# Designing a nanobody against TusB/DsrH

The target is the sulfur relay protein TusB/DsrH from Vibrio.

Target sequence: MLHIIKSVAALDDAMALYSEQDDVLLIEDAVYAANPQHKAFSKVKAPSVFALQSDIEARGMSNRISPSIEVIGYAGFVELTAKQAKSLTWD

Starting nanobody, numbered sequentially along the chain: EVQLVESGGGLVQPGRSLTLSCAASGFTVSDYRMGWYRQAPGKQRELVAAIADEDIYYADSVKGRFTISRDNAKNSIYLQMNSLRPEDTALYYCAARYPYLSIKKYWGQGTQVTVSS

Predicted starting complex, target first:
């Protein structure tokens, strides 16, 4: 399952349903959790966590992303949706 | 052809050190997100350390004991493992991903680290 998370507030609910075969994609304001100095960074402890490059850039965060979070563009987003049979969006 | 070849694993006593190496071919390591992963028997593979550009990440369980480094001239990354513990026993993998374009990771075959009396 692909979890598409749009806000920091939605992290707790999304991660409660996370299983080890799932992928996580942070978009919109959820990308703030990819910063290791953000209090929510501890909530994205999963084997496969991605963040959308365009949302990071729009928020001026390009220099503040942990290497544990895999930054992708729209091509990578398409690959995630093709890899996972089902997706859930969390807002 | 992209290849990653890990070396430097072995059997060591607790408290000792090892250095793992990952030699890369078919790409330039400085252009990629590079990482060390490990998998203990019966456990999920976990990210131990990662390096991208000038930024470094360590898992909490290894922070202060392990050091990742990159040598662009040798097209290699390293994992210096100090103060080894039995719970560090695992098969260690090098992985590479080209950022932004694809989610695909390239993996080495792994090198075994065993920490035991």
């Amino acid at each position: 399952m692909l979890h598409i998370i749009k806000s920091v507030a939605a992290l707790d609910d999304a991660m409660a349903l996370y299983s080890e075969q799932d992928d996580v994609l942070l978009i919109e304001d959820a990308v703030y959790a990819a910063n290791p100095q953000h209090k929510a960074f501890s909530k994205v402890k999963a084997p496969s966590v991605f963040a959308l490059q365009s949302d990071i850039e729009a928020r001026g965060m390009s220099n503040r992303i942990s290497p544990s979070i895999e930054v992708i563009g729209y091509a990578g987003f398409v690959e995630l949706t093709a890899k996972q049979a089902k997706s859930l969006t969390w807002d | 052809e992209v290849q990653l070849v890990e070396s430097g694993g072995g059997l060591v006593q607790p408290g000792r050190s090892l250095t793992l190496s990952c030699a890369a071919s078919g790409f330039t390591v400085s252009d990629y997100r590079m990482g060390w992963y490990r998998q203990a028997p019966g456990k999920q593979r976990e990210l131990v350390a990662a390096i991208a550009d000038e930024d470094i990440y360590y898992a909490d369980s290894v922070k202060g004991r392990f050091t990742i480094s990159r040598d662009n001239a040798k097209n290699s990354i390293y994992l210096q493992m100090n103060s080894l513990r039995p719970e560090d026993t695992a098969l260690y993998y090098c992985a590479a991903r080209y950022p932004y374009l694809s989610i695909k990771k390239y993996w080495g075959q792994g090198t075994q680290v065993t920490v035991s009396s």

None of these binders has been made or assayed, so every structure and every effect on binding is a prediction.

## CDR2 and the target loop around Pro67

Q: What does A50F, in the binder's CDR2, do to the starting design?

A: Predicted binding is greatly reduced. Binder Ala50 rests its methyl group against target Pro67, and with phenylalanine there the complex cannot be modelled reliably. The ring is probably too bulky for such a close approach. The starting design remains the incumbent, the best design so far.

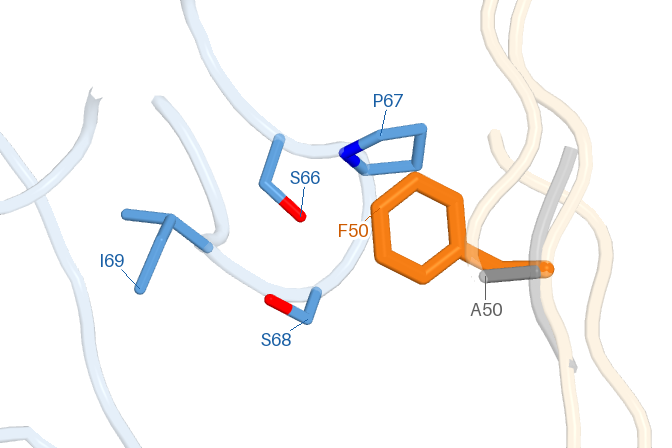
A50F is overlaid on the earlier pose near target Ser66, Pro67, Ser68 and Ile69, with the old side chain gray, the new one orange and target residues blue. Each close-up shows one of several predicted models, with close polar atoms joined by dashes; the discussion ignores those that don't recur across predictions.

Q: How does a candidate with the CDR2 substitutions A52R and Y57W fare?

A: Predicted binding is improved, and this candidate becomes the incumbent. Binder Arg52 keeps alanine's contact with target Pro67 and adds hydrogen bonds to the backbone of target Ile65 and Ser66. Arginine's reach and multiple donors suit a loop with exposed carbonyls. Binder Trp57 lies against target Phe41, Pro67 and Ser68, as tyrosine does. The added bonds and the broader ring may both help, but their effects are not separated.

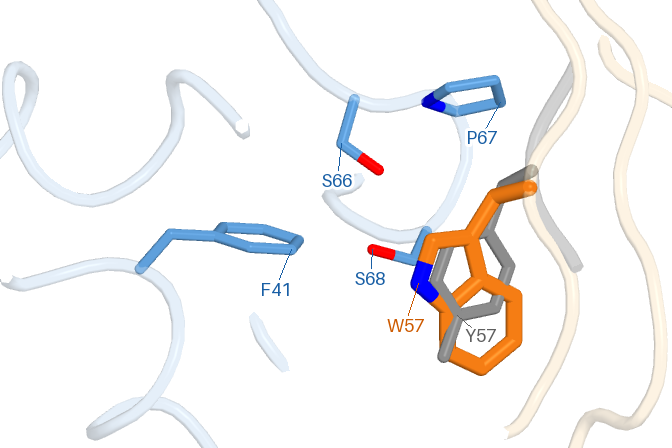
Y57W is shown with target Phe41, Ser66, Pro67 and Ser68.

## CDR3 and its neighbouring loops

Q: What follows from R97S, Y98E and K104E, all in CDR3?

A: Together they improve predicted binding, and all three are carried forward. Binder Arg97 lies against target Glu70, forms a salt bridge with it and bonds to the backbone of target Val71; Ser97 makes just a hydrogen bond to Glu70. Binder position 98 has no stable partner before or after. Binder Lys104 only grazes target Glu79, and Glu104 puts a like charge near it.

Those changes look unpromising, but binder Arg52 gains a bond to the backbone of target Ile69, and binder Ile103 gains contact with target Ile72. The binder may settle better as a whole, though no single substitution can be credited.

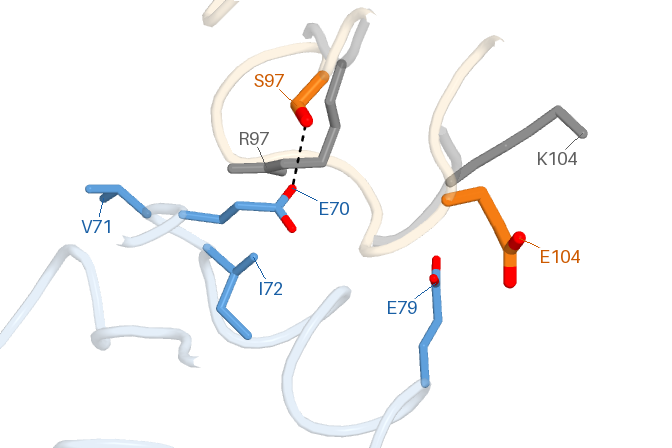
R97S and K104E appear with target Glu70, Val71, Ile72 and Glu79.

Q: What happens when R52S in CDR2 is paired with I103K in CDR3?

A: Predicted binding is sharply reduced, and no trustworthy pose emerges. In the incumbent, Ile103 nestles among target Phe50, Ile72, Gly76, Glu79 and Leu80, a largely nonpolar patch where burying a lysine would probably be costly. Serine also seems too short to replace binder Arg52's bonds to the target backbone. Either change could be responsible.

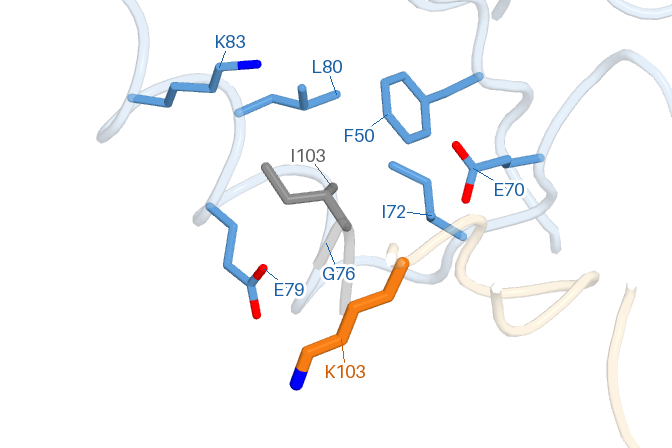
I103K is laid onto the earlier pose among target Phe50, Ile72, Gly76, Glu79 and Leu80.

Q: How do A50H and R52Q in CDR2 compare with the incumbent?

A: They greatly reduce predicted binding. The candidate has no dependable placement, so any explanation rests on the old contacts. Histidine may crowd target Pro67 where binder Ala50 fits, while glutamine has less reach and fewer donors than arginine for the backbone of target Ile65, Ser66 and Ile69.

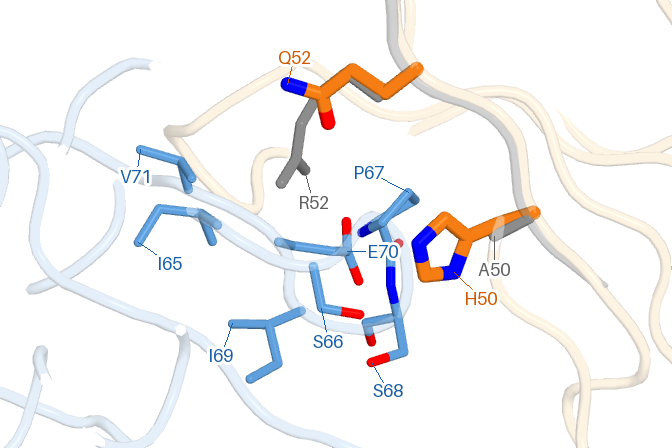
A50H and R52Q are superimposed on the earlier pose beside target Ile65 through Val71.

Q: What is the effect of R33N in CDR1 with Y100N in CDR3?

A: The result is a large reduction in predicted binding. Binder Asn33 preserves arginine's hydrogen bond to the backbone of target Pro67 but loses its packing against target Glu70. Binder Tyr100 touches target Gln53 and Val71 and pairs its backbone with Val71 and Gly73; Asn100 retains only the Gln53 contact and the Val71 bond. Binder Glu104 is no longer close to target Glu79, but that relief apparently cannot offset the thinner contacts.

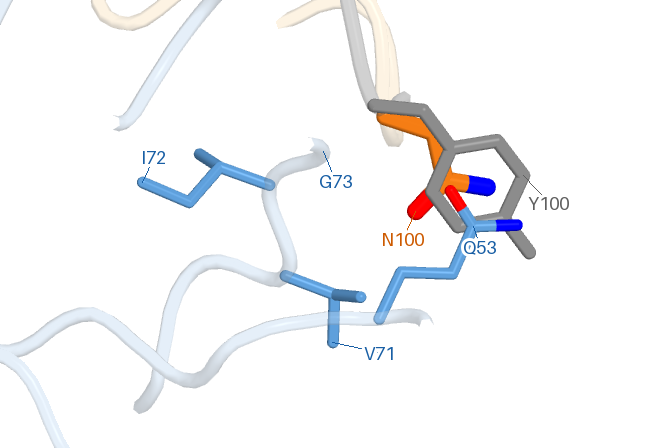
Y100N is shown with target Gln53, Val71, Ile72 and Gly73.

Q: What comes of combining R52I in CDR2 with K105R in CDR3?

A: Predicted binding is strongly reduced, with no reliable model of the complex. Isoleucine's side chain cannot donate the hydrogen bonds that binder Arg52 gives the target loop. Binder Lys105 forms a salt bridge with target Glu70, which arginine could in principle maintain. R52I is therefore the likelier cause, although the pair does not prove it.

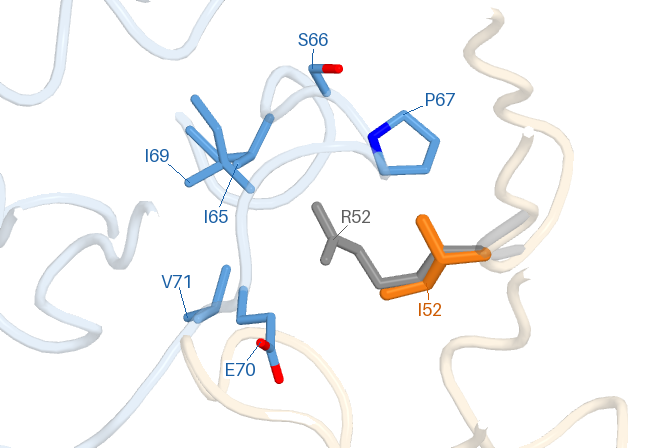
R52I is overlaid on the earlier pose near target Ile65, Ser66, Pro67 and Ile69.

Q: How does the binder respond to I56V and W57K in CDR2, plus I103A in CDR3?

A: Its predicted binding is much reduced, and its position on the target becomes uncertain. Binder Ile56 only brushes target Pro67, so it has little direct contact to lose. W57K, however, removes the ring covering target Phe41, Pro67 and Ser68, and I103A leaves only a methyl group for the patch around target Phe50 and Leu80. Lost nonpolar packing is a plausible explanation.

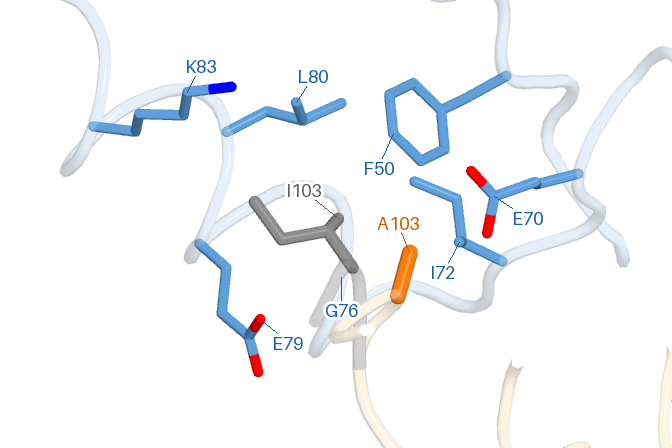
I103A is placed on the earlier pose with target Phe50, Ile72, Gly76, Glu79 and Leu80.

Q: What about R52G and I56L in CDR2, together with I103L in CDR3?

A: This combination greatly reduces predicted binding. Binder Gly52 loses arginine's hydrogen bonds and, like either residue at binder position 56, hardly reaches target Pro67. Binder Leu103 keeps most of isoleucine's packing but loses target Gly76 and the bond from its own backbone to target Glu79.

Elsewhere, binder Ser97 loses its bond to target Glu70, and binder Tyr100 its backbone pairing with target Val71 and Gly73. Although binder Arg33 gains contact with target Pro67, the scattered losses suggest that the interface shifts beyond the substituted sites.

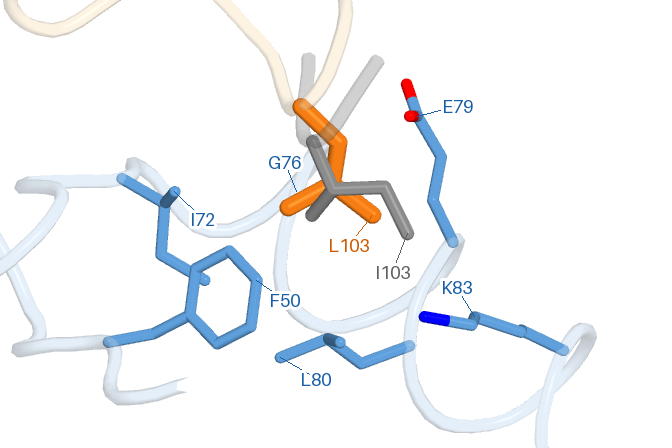
I103L appears among target Phe50, Ile72, Gly76, Glu79, Leu80 and Lys83.

## Around target Pro67, Glu70 and Val71

Q: What does D55G in CDR2 do on its own?

A: It leaves predicted binding essentially unchanged, and the incumbent stays. Binder Asp55 rests against target Pro67, whereas glycine scarcely meets it. That contact seems to contribute little, a reminder that touching the target does not make a side chain important.

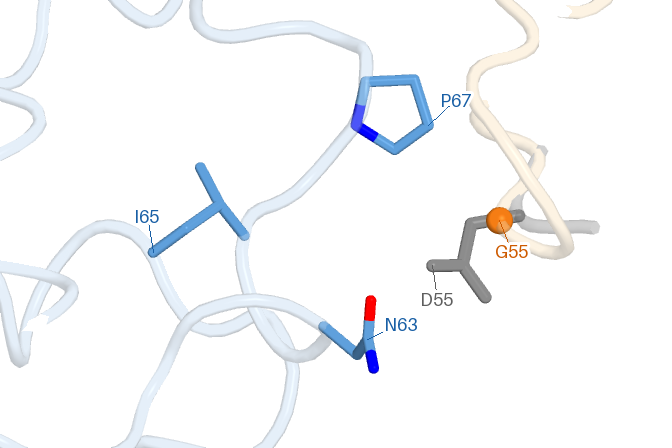
D55G is shown near target Asn63, Ile65 and Pro67.

Q: How does a candidate with I51L in CDR2 and K105S in CDR3 fare?

A: Predicted binding is heavily reduced. Binder position 51 has only marginal contact with target Pro67 either way. Serine at binder position 105 gives up the salt bridge to target Glu70, and another bridge, between binder framework Asp60 and target Lys45, also disappears. The lost charge pairs may explain the result, though leucine could also disturb the shape of CDR2.

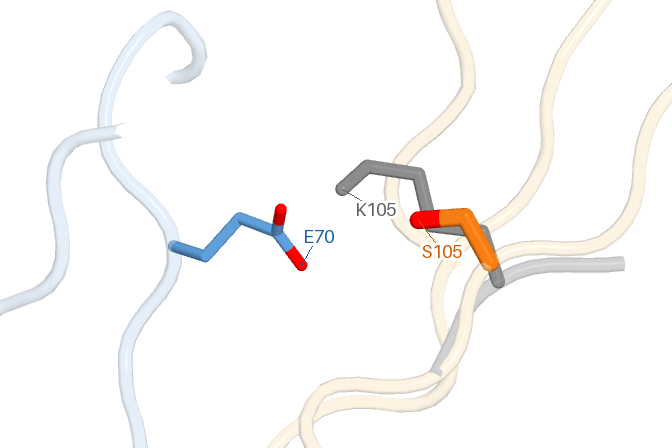
K105S is shown with target Glu70.

Q: What happens with R52V, D55S and W57Y, all in CDR2?

A: The trio sharply reduces predicted binding and yields no convincing pose. All three incumbent residues touch target Pro67. Binder position 55 tolerates glycine, and Tyr57 makes the same contacts in the starting design that Trp57 later does. Suspicion thus falls mainly on valine, which cannot reproduce binder Arg52's hydrogen bonds, but its effect is not isolated.

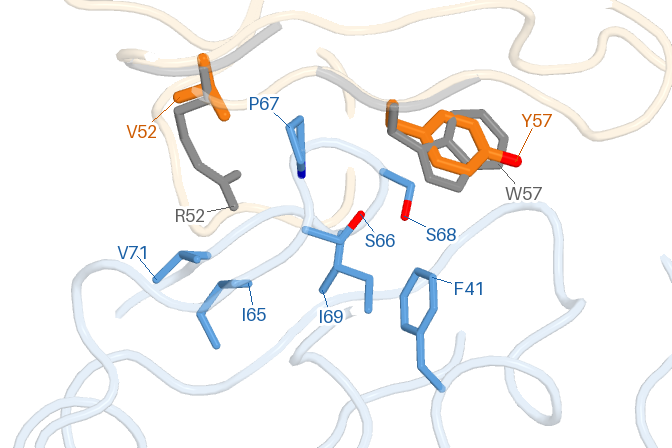
R52V and W57Y are laid onto the earlier pose near target Phe41, Ile65, Ser66, Pro67, Ser68 and Ile69.

Q: What results from R33V in CDR1 and Y100Q in CDR3?

A: Predicted binding is greatly reduced, and the binder cannot be placed with confidence. Valine lacks the donor that binder Arg33 offers the backbone of target Pro67, and probably the length to reach target Glu70. Glutamine removes the ring of binder Tyr100, which sits by target Gln53 and Val71. As with the asparagine pair, the two effects cannot be told apart.

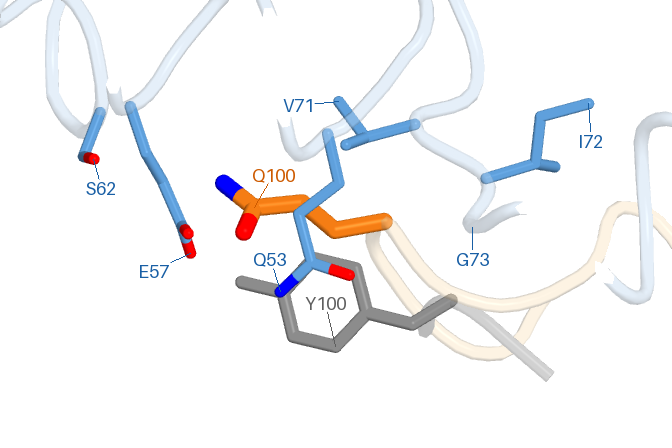
Y100Q is superimposed on the earlier pose beside target Gln53, Val71, Ile72 and Gly73.

## Along CDR2

Q: What is the effect of D53G alone?

A: Predicted binding is about unchanged, so the substitution is not kept. Neither aspartate nor glycine at binder position 53 makes a lasting contact with the target, and the loop apparently manages without this side chain.

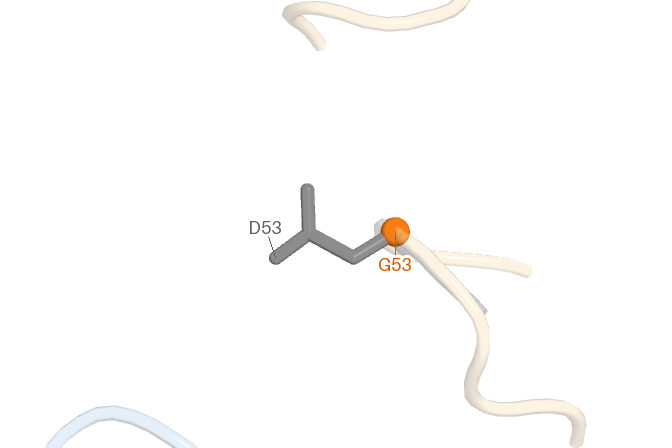
D53G is shown with no target residue close enough to draw.

Q: And what of I51V?

A: This too leaves predicted binding roughly unchanged, and the incumbent stands. Binder Ile51 and Val51 both merely skim target Pro67. Valine preserves isoleucine's branched, nonpolar character, which probably suffices here.

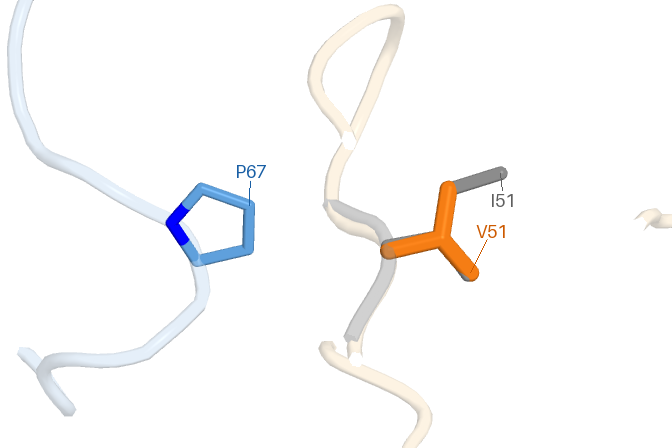
I51V appears with target Pro67.

Q: What does A50F do when made on the present incumbent?

A: Predicted binding is reduced, though less severely than in the starting design. This time a pose is obtained: binder Phe50 contacts target Pro67 as alanine does, binder framework Leu47 gains contact with target Pro47, and binder Glu104 is no longer near target Glu79. These contacts do not explain the loss. A cost of accommodating bulk would fit both phenylalanine candidates and the one containing histidine.

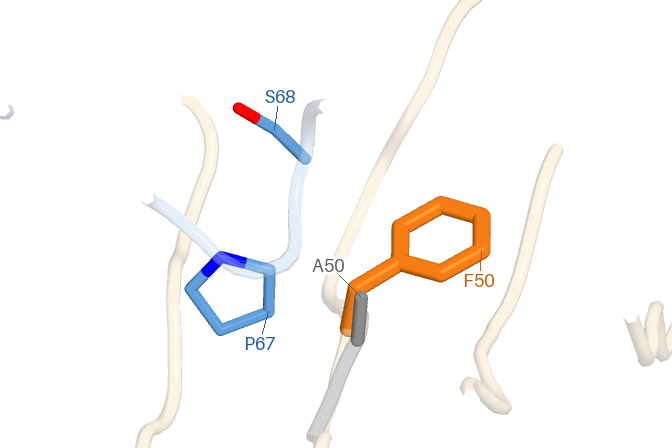
A50F is shown beside target Pro67 and Ser68.

## CDR3 and the target strand around Val71

Q: How does the single CDR3 substitution Y100E fare?

A: It improves predicted binding and joins the incumbent. Binder Tyr100's packing against target Gln53 and Val71 and its backbone bonds to Val71 and Gly73 are gone, and Glu100 has no persistent target contact. Instead, binder Glu98 now lies against target Glu70 and bonds to the backbone of target Val71, while binder Arg33 regains a salt bridge with Glu70 seen in the starting design.

CDR3 seems to rearrange so that neighbouring residues take over the strand. Since tyrosine proves replaceable, the earlier paired losses may owe much to removing binder Arg33, although asparagine and glutamine need not behave like glutamate.

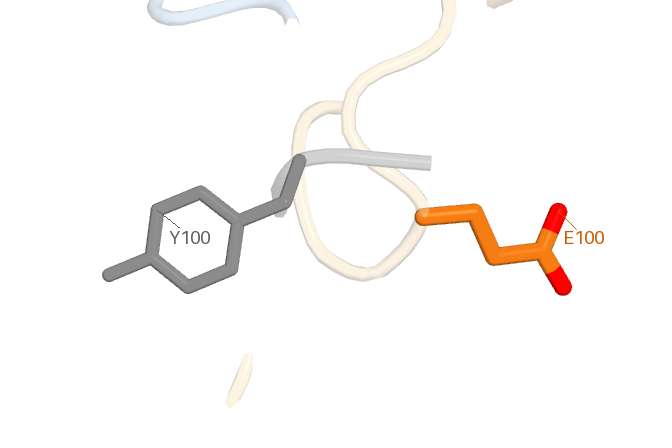
Y100E is shown with the old binder laid onto the new pose and no target residue near enough to draw.

Q: What follows from R33Q in CDR1 with L101F and S102Q in CDR3?

A: Predicted binding is strongly reduced, leaving no credible pose. In the incumbent, Leu101 fits against target Gln53, Val71 and Ile72 and pairs its backbone with Gly73, much the role formerly held by binder Tyr100. Binder Ser102 hydrogen-bonds to target Glu79. Larger side chains may upset both fits, while R33Q removes the charge that pairs with target Glu70. Any of the three could contribute.

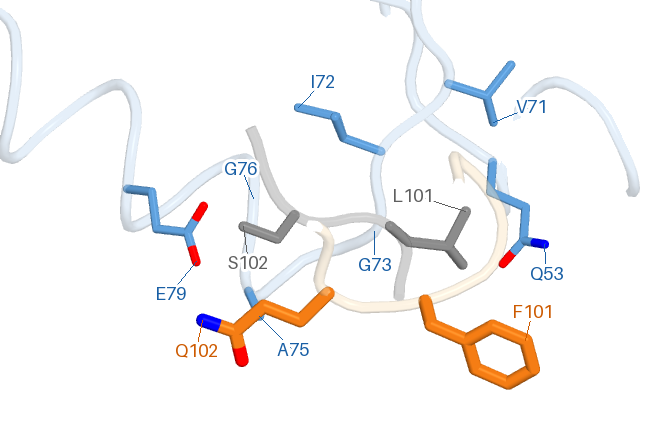
L101F and S102Q are overlaid on the earlier pose near target Gln53, Val71, Ile72, Gly73 and Glu79.

## The whole interface

The best design overall carries A52R, Y57W, R97S, Y98E, Y100E and K104E. Its predicted binding is greatly improved over the start, and its interface is modelled with confidence.

Final sequence: EVQLVESGGGLVQPGRSLTLSCAASGFTVSDYRMGWYRQAPGKQRELVAAIRDEDIWYADSVKGRFTISRDNAKNSIYLQMNSLRPEDTALYYCAASEPELSIEKYWGQGTQVTVSS

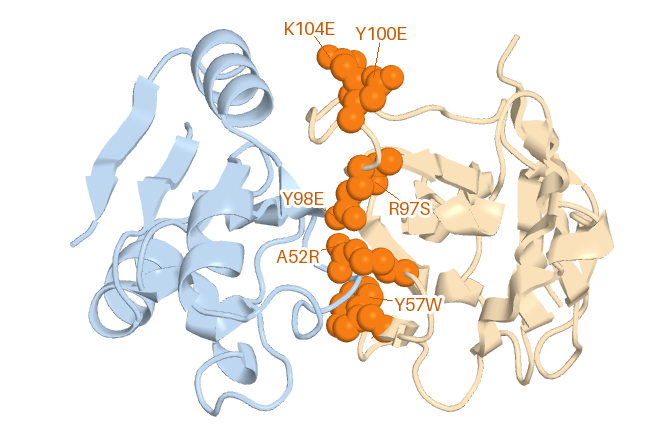
The final complex is shown with the target pale blue, the binder pale orange and side chains that differ from the start as orange spheres.

At the target's Pro67 loop, the predictions favor a small residue flanked by long hydrogen-bond donors and an aromatic ring. In the binder, these are Ala50, Arg33 and Arg52, and Trp57.

Along the target strand, they favor positive charges from binder Arg33 and Lys105 at target Glu70, with small, polar Ser97 adding a hydrogen bond. Binder Glu98 and nonpolar Leu101 engage the stretch through target Gly73, apparently helped indirectly by glutamate at binder position 100. Beside the target helix, they favor branched, nonpolar binder Ile103 against target Phe50, Ile72 and Leu80, with binder Ser102 bonding to target Glu79.

Binder positions 51, 53 and 55 tolerate the single substitutions tried. The predictions argue most directly against bulk at binder position 50. From combined substitutions, where individual blame is less certain, they also advise against replacing binder Arg33 or Arg52, removing the charge at 105 or the ring at 57, enlarging 101 and 102, or altering the size, shape or charge of Ile103.